An asparagine in a surface loop, next to an isoleucine and at the edge of a partly hydrophobic set of strands, marks this site on an Smr domain-containing protein from Eubacteriales. The binder is an 88-residue helical minibinder. All structures and effects on binding described here are inferred by computation, and none has been measured.

Target sequence: MINTTLRMIFTEDEIHRLTITEYKNKKAHIIVDVHGMKCSQVRRFINNIINSVRTAFQLMIIHGYNHGTAIKEMLADNFNNSNIIEKYQDAINYGITHILVG

Starting binder sequence: MKELEKVEEFIEALEEPLKSIFEEMFEKGEEILEEAIEEEDEEDDALFQWSTNFVIYTFPIFVEEEIPRKLADEFFIKVNAYAKKRIQ

Modelled complex:
């Protein structure tokens, strides 16, 4: 189970940033709130999620934009992981980035 | 209201079961919008709360129902335009 796996490697504060929905027949969906974190912290946290989840899933990253765009820009331009199929900006909310993980 | 009409036209052009799914999402979206308007004094804060909560609500539905991203984005753009007018 995704939740059990992530609880083995993340602190309680990190777990509280996650909302996990698992389906029997569909890709899981994970929402992660990284608002207020530094880019280096976000990079490590997101890589740990992607590397720890062994099944295909969709990731929604809530990072905000009101006090800078550093996380948004890092995720779009300077973040790679071999398990990423696609990254894209949310159509209406500049503070949200979507990642398809294969 | 032109923005509302465009959302309604989008939904009306869909065949079932998509039409019902999008109607439900829009109805919930209006509830989320009313909450954001009540809770936030500033327009930018209300819009941010609205869109964040709406995306959080709808995205699992798009995944579960396998809704094409292009269709979902069209819906988001139209509903967001409506929400912006409501918040102003």

That asparagine is the target's Asn93. In the starting model, binder helix 3 hydrogen bonds to it and runs across target Ile62, Met60 and His29, while helix 4 meets target Glu86, Tyr88, Ala91 and Ile92. Each design makes one change to the parent sequence, meaning the best binder so far, and is compared with it.

Ser51Thr, in helix 3, is computed to be unfavorable. The serine lies against target Ile92 and Asn93 and hydrogen bonds to the latter, whereas the threonine design cannot be placed reliably on the target. Threonine keeps the hydroxyl, so its extra methyl group may crowd the loop.

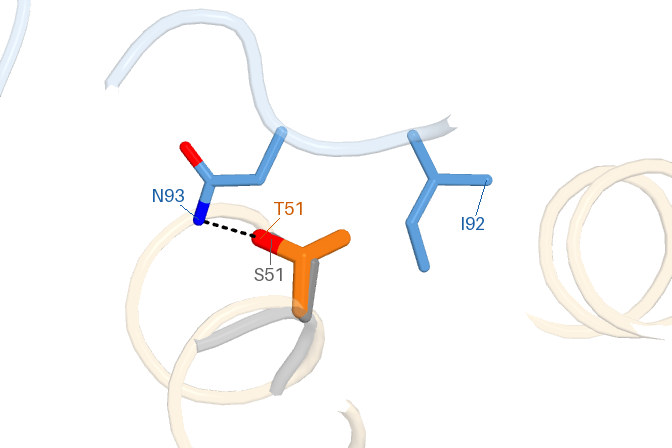
Ser51Thr beside target Ile92 and Asn93, with the old side chain in gray, the new one in orange and target residues in blue. Dashes in these pictures mark polar contacts in a single prediction; the text follows the consensus of the predictions, so the two can differ.

Val63Asn, further along helix 3, is computed to be about neutral. The valine only grazes target Lys26, Lys27, His29 and Gln58. Asparagine rests against target Tyr23 and hydrogen bonds to the backbone of Lys27, perhaps just repaying the cost of taking its amide out of water. The parent sequence keeps valine.

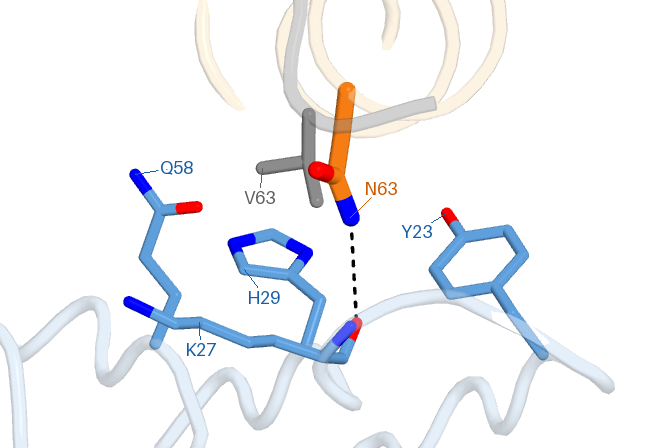
Val63Asn with target Tyr23, Lys27, His29 and Gln58.

For Val55Phe, the computed effect is strongly unfavorable. This helix 3 valine nestles among target Met60, Asp90, Ile92 and Ile96, and with phenylalanine no dependable complex emerges. The space is probably too tight for a ring.

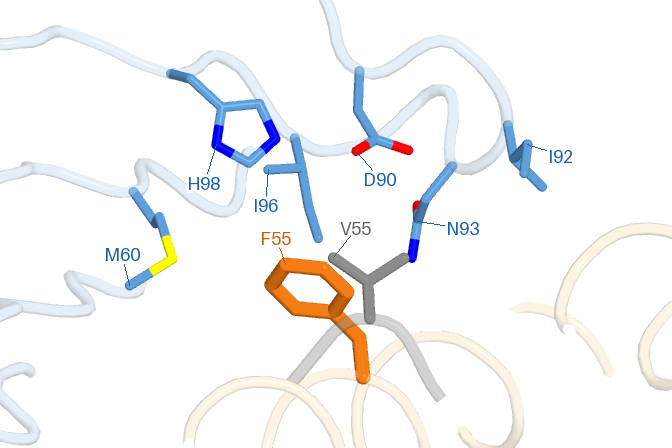
Val55Phe among target Met60, Asp90, Ile92 and Ile96.

Asn80Ile, in helix 4, is computed to be highly unfavorable. The asparagine touches target Ile92, and replacing it leaves the binder's position uncertain. One isoleucine might seem a natural partner for another, so the contacts do not explain this result.

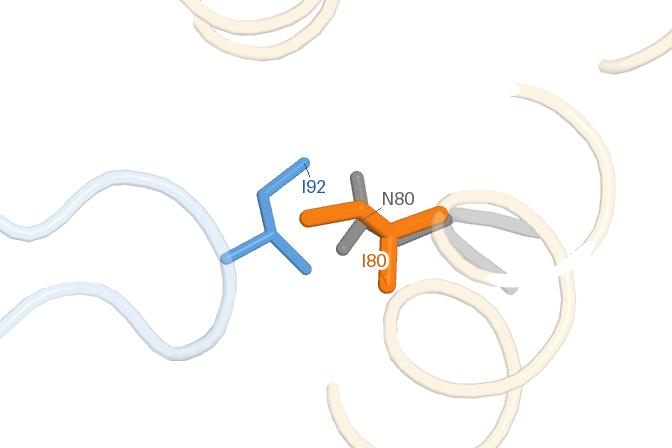
Asn80Ile next to target Ile92.

Asp73Trp gives a strongly unfavorable prediction. The aspartate, on helix 4, sits against target Ala91, while the tryptophan design has no well-defined binding mode. A bulky indole may prevent the helix from approaching this loop closely.

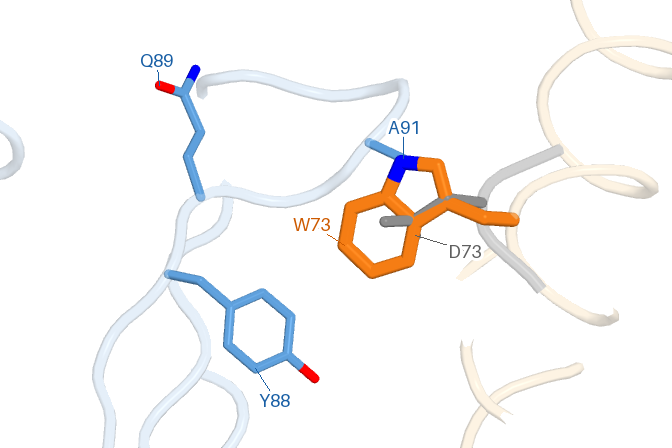
Asp73Trp with target Tyr88, Gln89 and Ala91.

Arg69Met is computed to be very unfavorable. From helix 4, the arginine forms a salt bridge with target Glu86 and lies against Tyr88. Methionine offers a long side chain without the charge, and the model no longer places the binder with confidence, which suggests that packing alone is insufficient here.

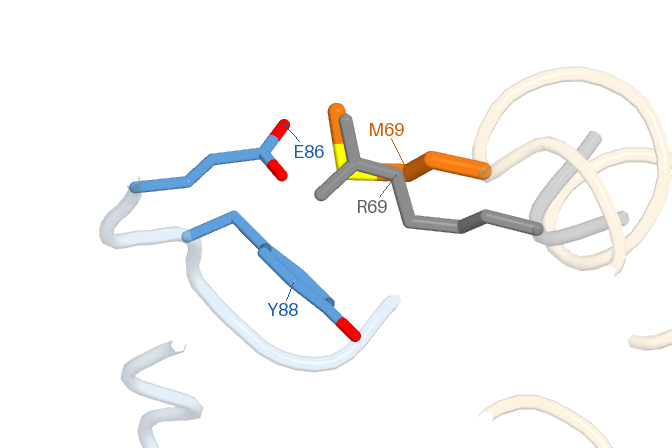
Arg69Met facing target Glu86 and Tyr88.

The charge reversal Glu66Arg is computed to be unfavorable. The glutamate, in the loop between binder helices 3 and 4, pairs with target Lys26. With arginine the docking is uncertain, plausibly because an attraction has become a repulsion.

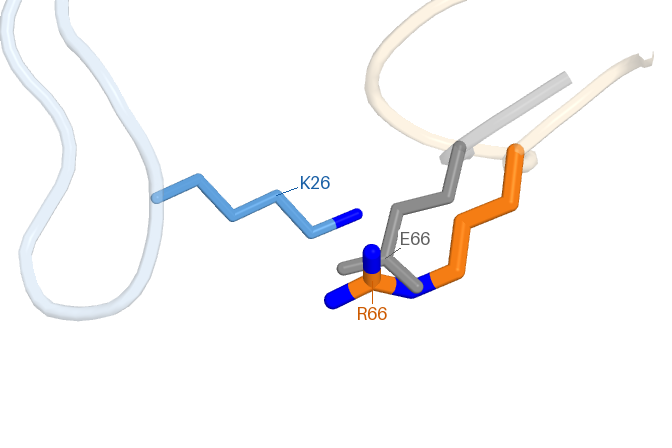
Glu66Arg near target Lys26.

Phe48His makes little computed difference and is not kept. The phenylalanine, on helix 3, contacts target Gly64, Tyr65 and Asn93. Histidine retains only the contact with Tyr65, and binder Glu66 loses its salt bridge to target Lys26. Why these losses cost so little is unclear from the contacts.

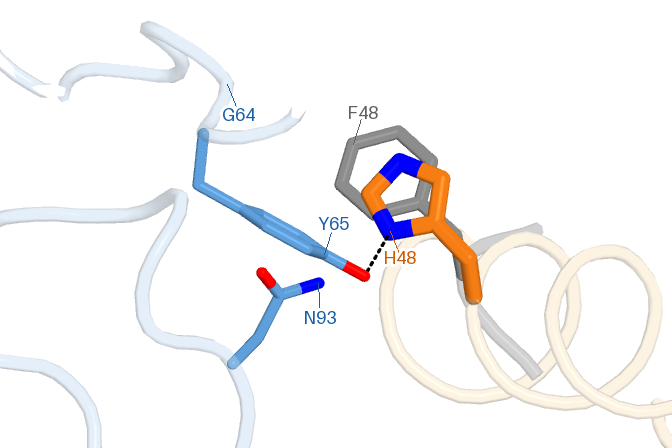
Phe48His with target Gly64, Tyr65 and Asn93.

With Arg69Tyr, the computed outcome is strongly unfavorable. Tyrosine could in principle lean on target Tyr88 as the arginine does, but it cannot form the salt bridge with target Glu86. No reliable arrangement of the chains results, and the missing charge is again a likely cause.

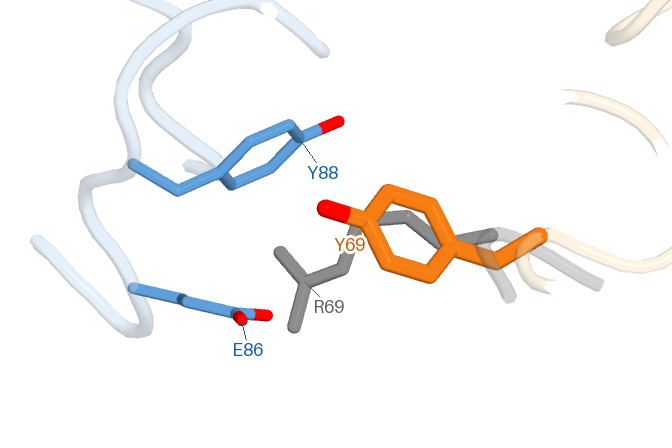
Arg69Tyr beside target Glu86 and Tyr88.

Phe59Glu is computed to be unfavorable. The ring extends from helix 3 over target His29, Gln58, Met60 and His98, whereas the glutamate design finds no convincing placement. A carboxylate is costly to bury and probably covers these strands poorly.

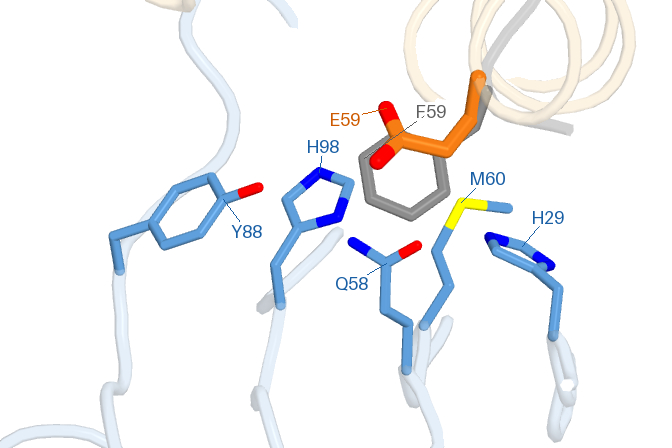
Phe59Glu with target His29, Gln58, Met60 and His98.

Thr52Val, in helix 3, is predicted to be highly unfavorable. The threonine hydrogen bonds to target Asn93. Valine has nearly the same shape, with a methyl in place of the hydroxyl, yet the modelled complex becomes unreliable. This points to the hydrogen bond as an important anchor.

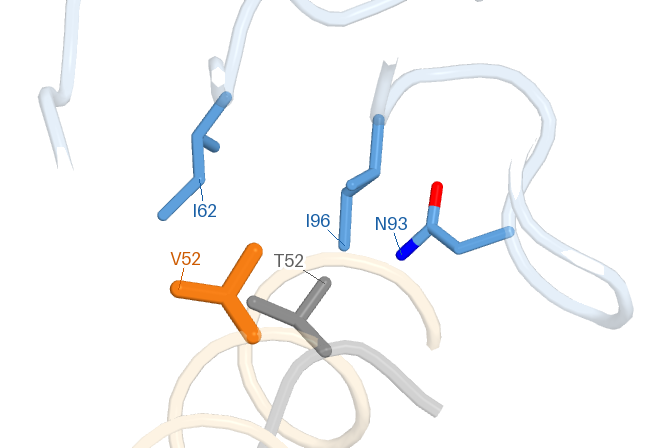
Thr52Val near target Ile62, Asn93 and Ile96.

Phe48Tyr is computed to be strongly favorable and enters the parent sequence. Where phenylalanine lies against target Gly64, Tyr65 and Asn93, tyrosine stays on Asn93 and hydrogen bonds to target His35. Binder Phe59 meanwhile loses contact with target His98. The gain probably comes from a hydroxyl held far enough out to reach His35, which neither phenylalanine nor the shorter histidine provides.

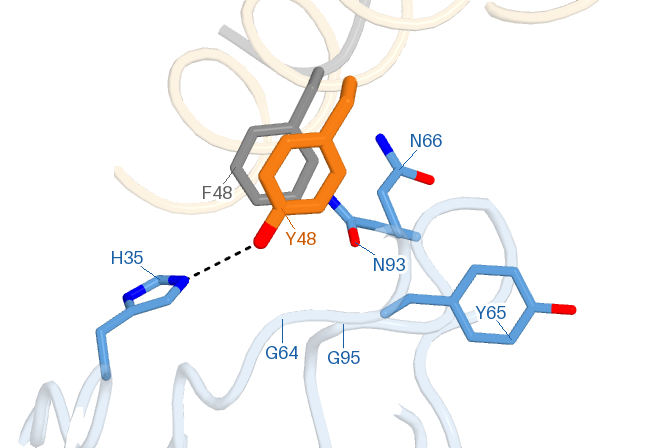
Phe48Tyr with target His35, Gly64, Tyr65 and Asn93.

Ser51Phe, made alongside binder Tyr48, is computed to be very unfavorable. The serine's close fit against target Ile92 and Asn93 gives way to a complex that cannot be modelled with confidence. Phenylalanine has no hydroxyl to offer Asn93 and is likely much too large for the gap.

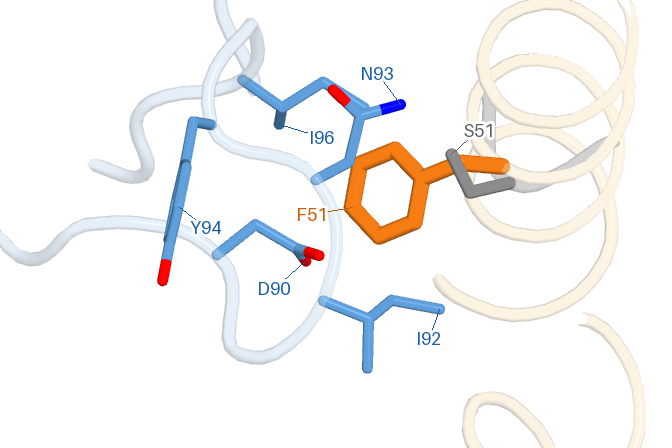
Ser51Phe overlaid on the earlier design's pose, with target Asp90, Ile92, Asn93, Tyr94 and Ile96.

For Val55Asn the computed effect is favorable, and the change is carried forward. Asparagine keeps the valine's packing against target Met60 and Ile96, gives up Ile92 and hydrogen bonds to Asp90. Elsewhere, binder Tyr48 gains contact with target Gly64, binder Thr52 meets target Ile62, and binder Glu64 hydrogen bonds to target Tyr23, while binder Ile56 parts from target Met60. Unlike phenylalanine, the compact amide seems to fit the space while giving the target's aspartate a polar partner.

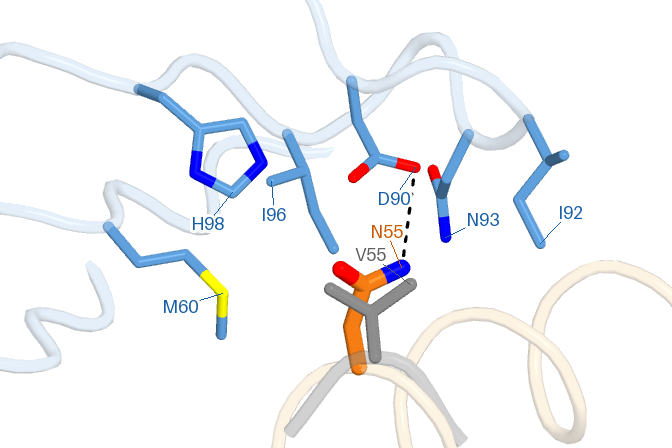
Val55Asn among target Met60, Asp90, Ile92 and Ile96.

Ser51Gln is computed to be strongly unfavorable. Glutamine still touches target Ile92 and Asn93 but lacks the serine's hydrogen bond. Binder Asn55 picks up a bond to target Asn93, yet binder Tyr48 loses its packing against target Gly64 and Asn93. Together with threonine and phenylalanine, this suggests that binder position 51 has little room for anything larger than serine.

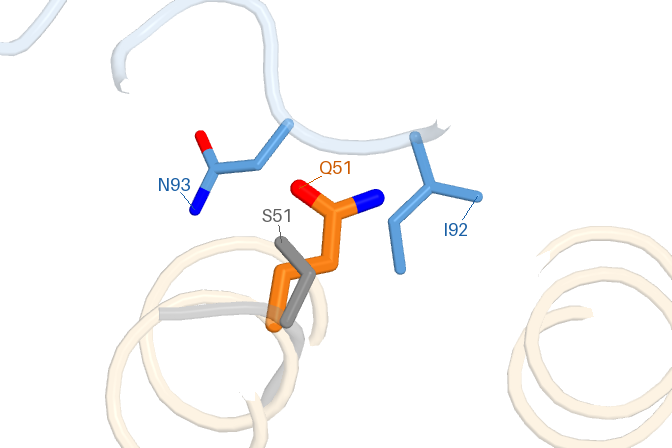
Ser51Gln beside target Ile92 and Asn93.

Ile56Tyr, in helix 3, comes out roughly neutral in the computation. Tyrosine preserves the isoleucine's contact with target Ile62 and also reaches Ile31. There appears to be room for a ring but little reward for it, and isoleucine stays in the parent sequence.

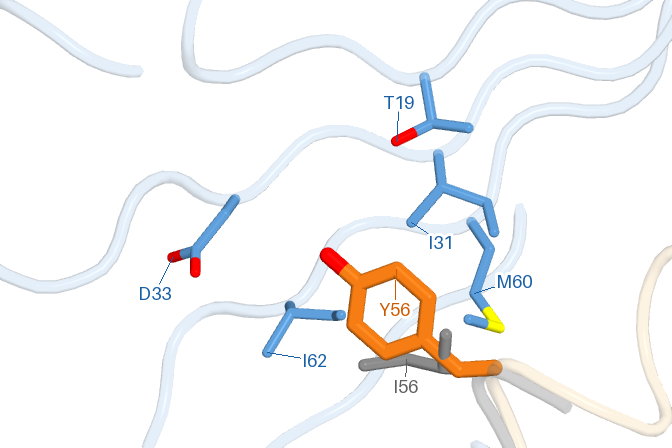
Ile56Tyr with target Ile31, Asp33, Met60 and Ile62.

Phe76Lys is computed to be favorable and joins Tyr48 and Asn55 in the parent sequence. The phenylalanine, on helix 4, rests on target Ile92. Lysine maintains that contact and adds a salt bridge with target Asp90, while binder Ile77 comes to touch target Ala91. Its hydrocarbon stem probably stands in for the ring as its charged tip complements the aspartate.

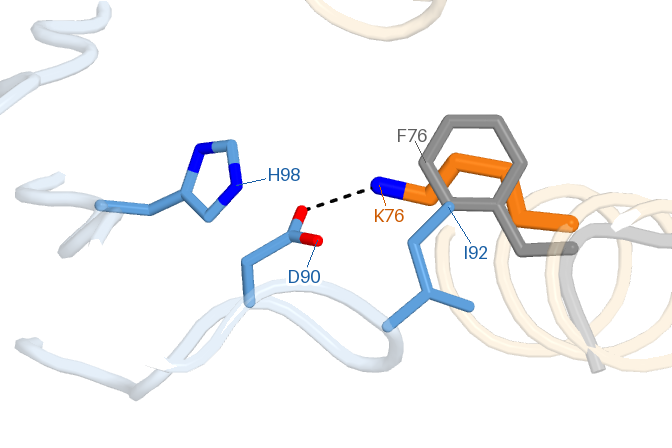
Phe76Lys with target Asp90, Ile92 and His98.

The prediction for Val63Gln is unfavorable. In the current parent sequence the valine lies against target His29 and Gln58, and glutamine does the same, but neighboring binder Glu64 loses its hydrogen bonds to target Tyr23 and His29. Since asparagine is tolerated in the starting binder, the difficulty may be glutamine's length more than its polarity.

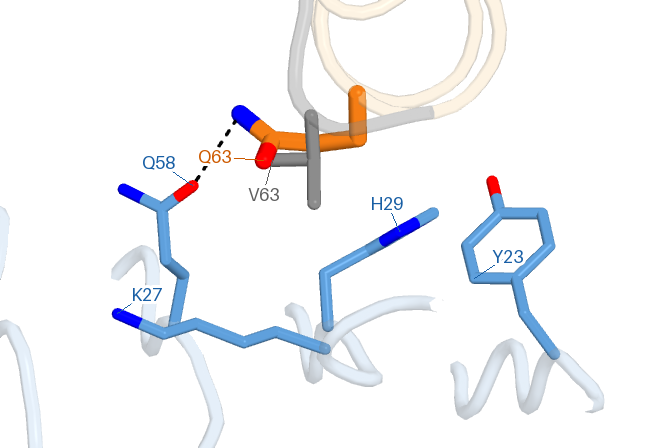
Val63Gln near target Tyr23, Lys27, His29 and Gln58.

Arg69Tyr, now made in the updated parent sequence, is again computed to be strongly unfavorable. Here the tyrosine has a defined place, touching target Glu86 and Tyr88 and hydrogen bonding to Glu86. The salt bridge is gone, however, as is the bond from binder Glu64 to target His29. A neutral hydrogen bond appears to be a poor substitute for the charge pair.

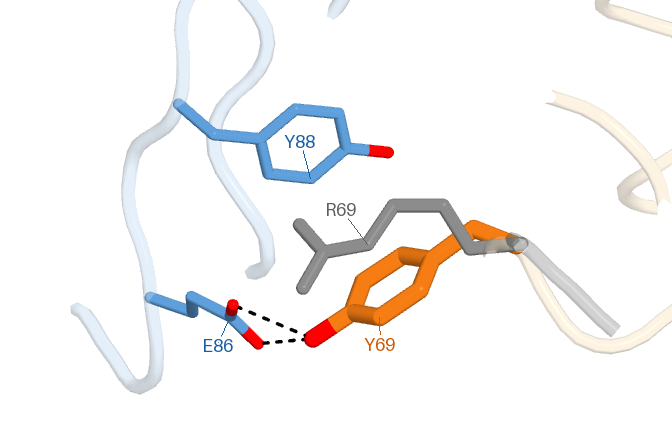
Arg69Tyr facing target Glu86 and Tyr88.

The best design overall is Phe48Tyr/Val55Asn/Phe76Lys. It is computed to be far more favorable than the starting binder, and its interface is predicted with confidence.

Final binder sequence: MKELEKVEEFIEALEEPLKSIFEEMFEKGEEILEEAIEEEDEEDDALYQWSTNFNIYTFPIFVEEEIPRKLADEFKIKVNAYAKKRIQ

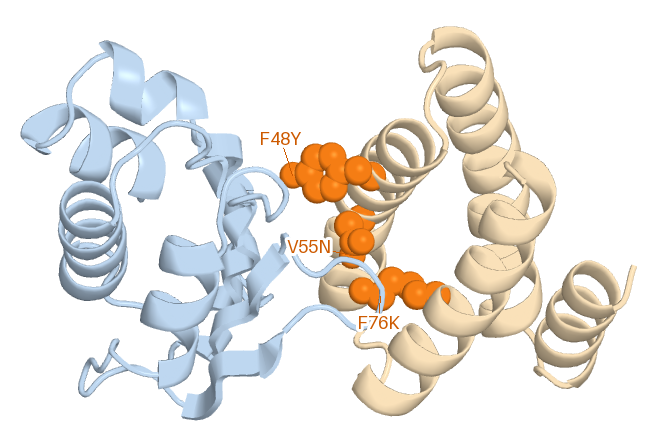
The whole final complex, with the target in pale blue, the binder in pale orange and the Phe48Tyr/Val55Asn/Phe76Lys side chains as orange spheres.

The predictions favor a binder that surrounds the target loop from Asp90 to Asn93 with well-fitted polar side chains. On helix 3, that means Ser51 and Thr52 offering hydroxyls to target Asn93, a compact Asn55 bonding to target Asp90, and Tyr48 reaching across to target His35. On helix 4, they favor long, positively charged residues that both pack and pair: Arg69 with target Tyr88 and Glu86, and Lys76 with target Ile92 and Asp90.

Over the strands, the favored design supplies hydrophobic cover, with binder Phe59 on target His29, Ile31, Gln58 and Met60, and binder Ile56 on target Ile62. At the edge, binder Glu64 hydrogen bonds to target Tyr23 and His29. Tyrosine at binder position 56 and asparagine at 63 are tolerated without predicted benefit.

In the binder, the predictions argue against enlarging Ser51, placing bulky rings at 55 or 73, removing the hydroxyl at 52 or the charge at 69, and introducing glutamate at 59, glutamine at 63, arginine at 66 or isoleucine at 80. Around the target loop, the computed gains come from side chains that add a polar partner while still packing against the surface.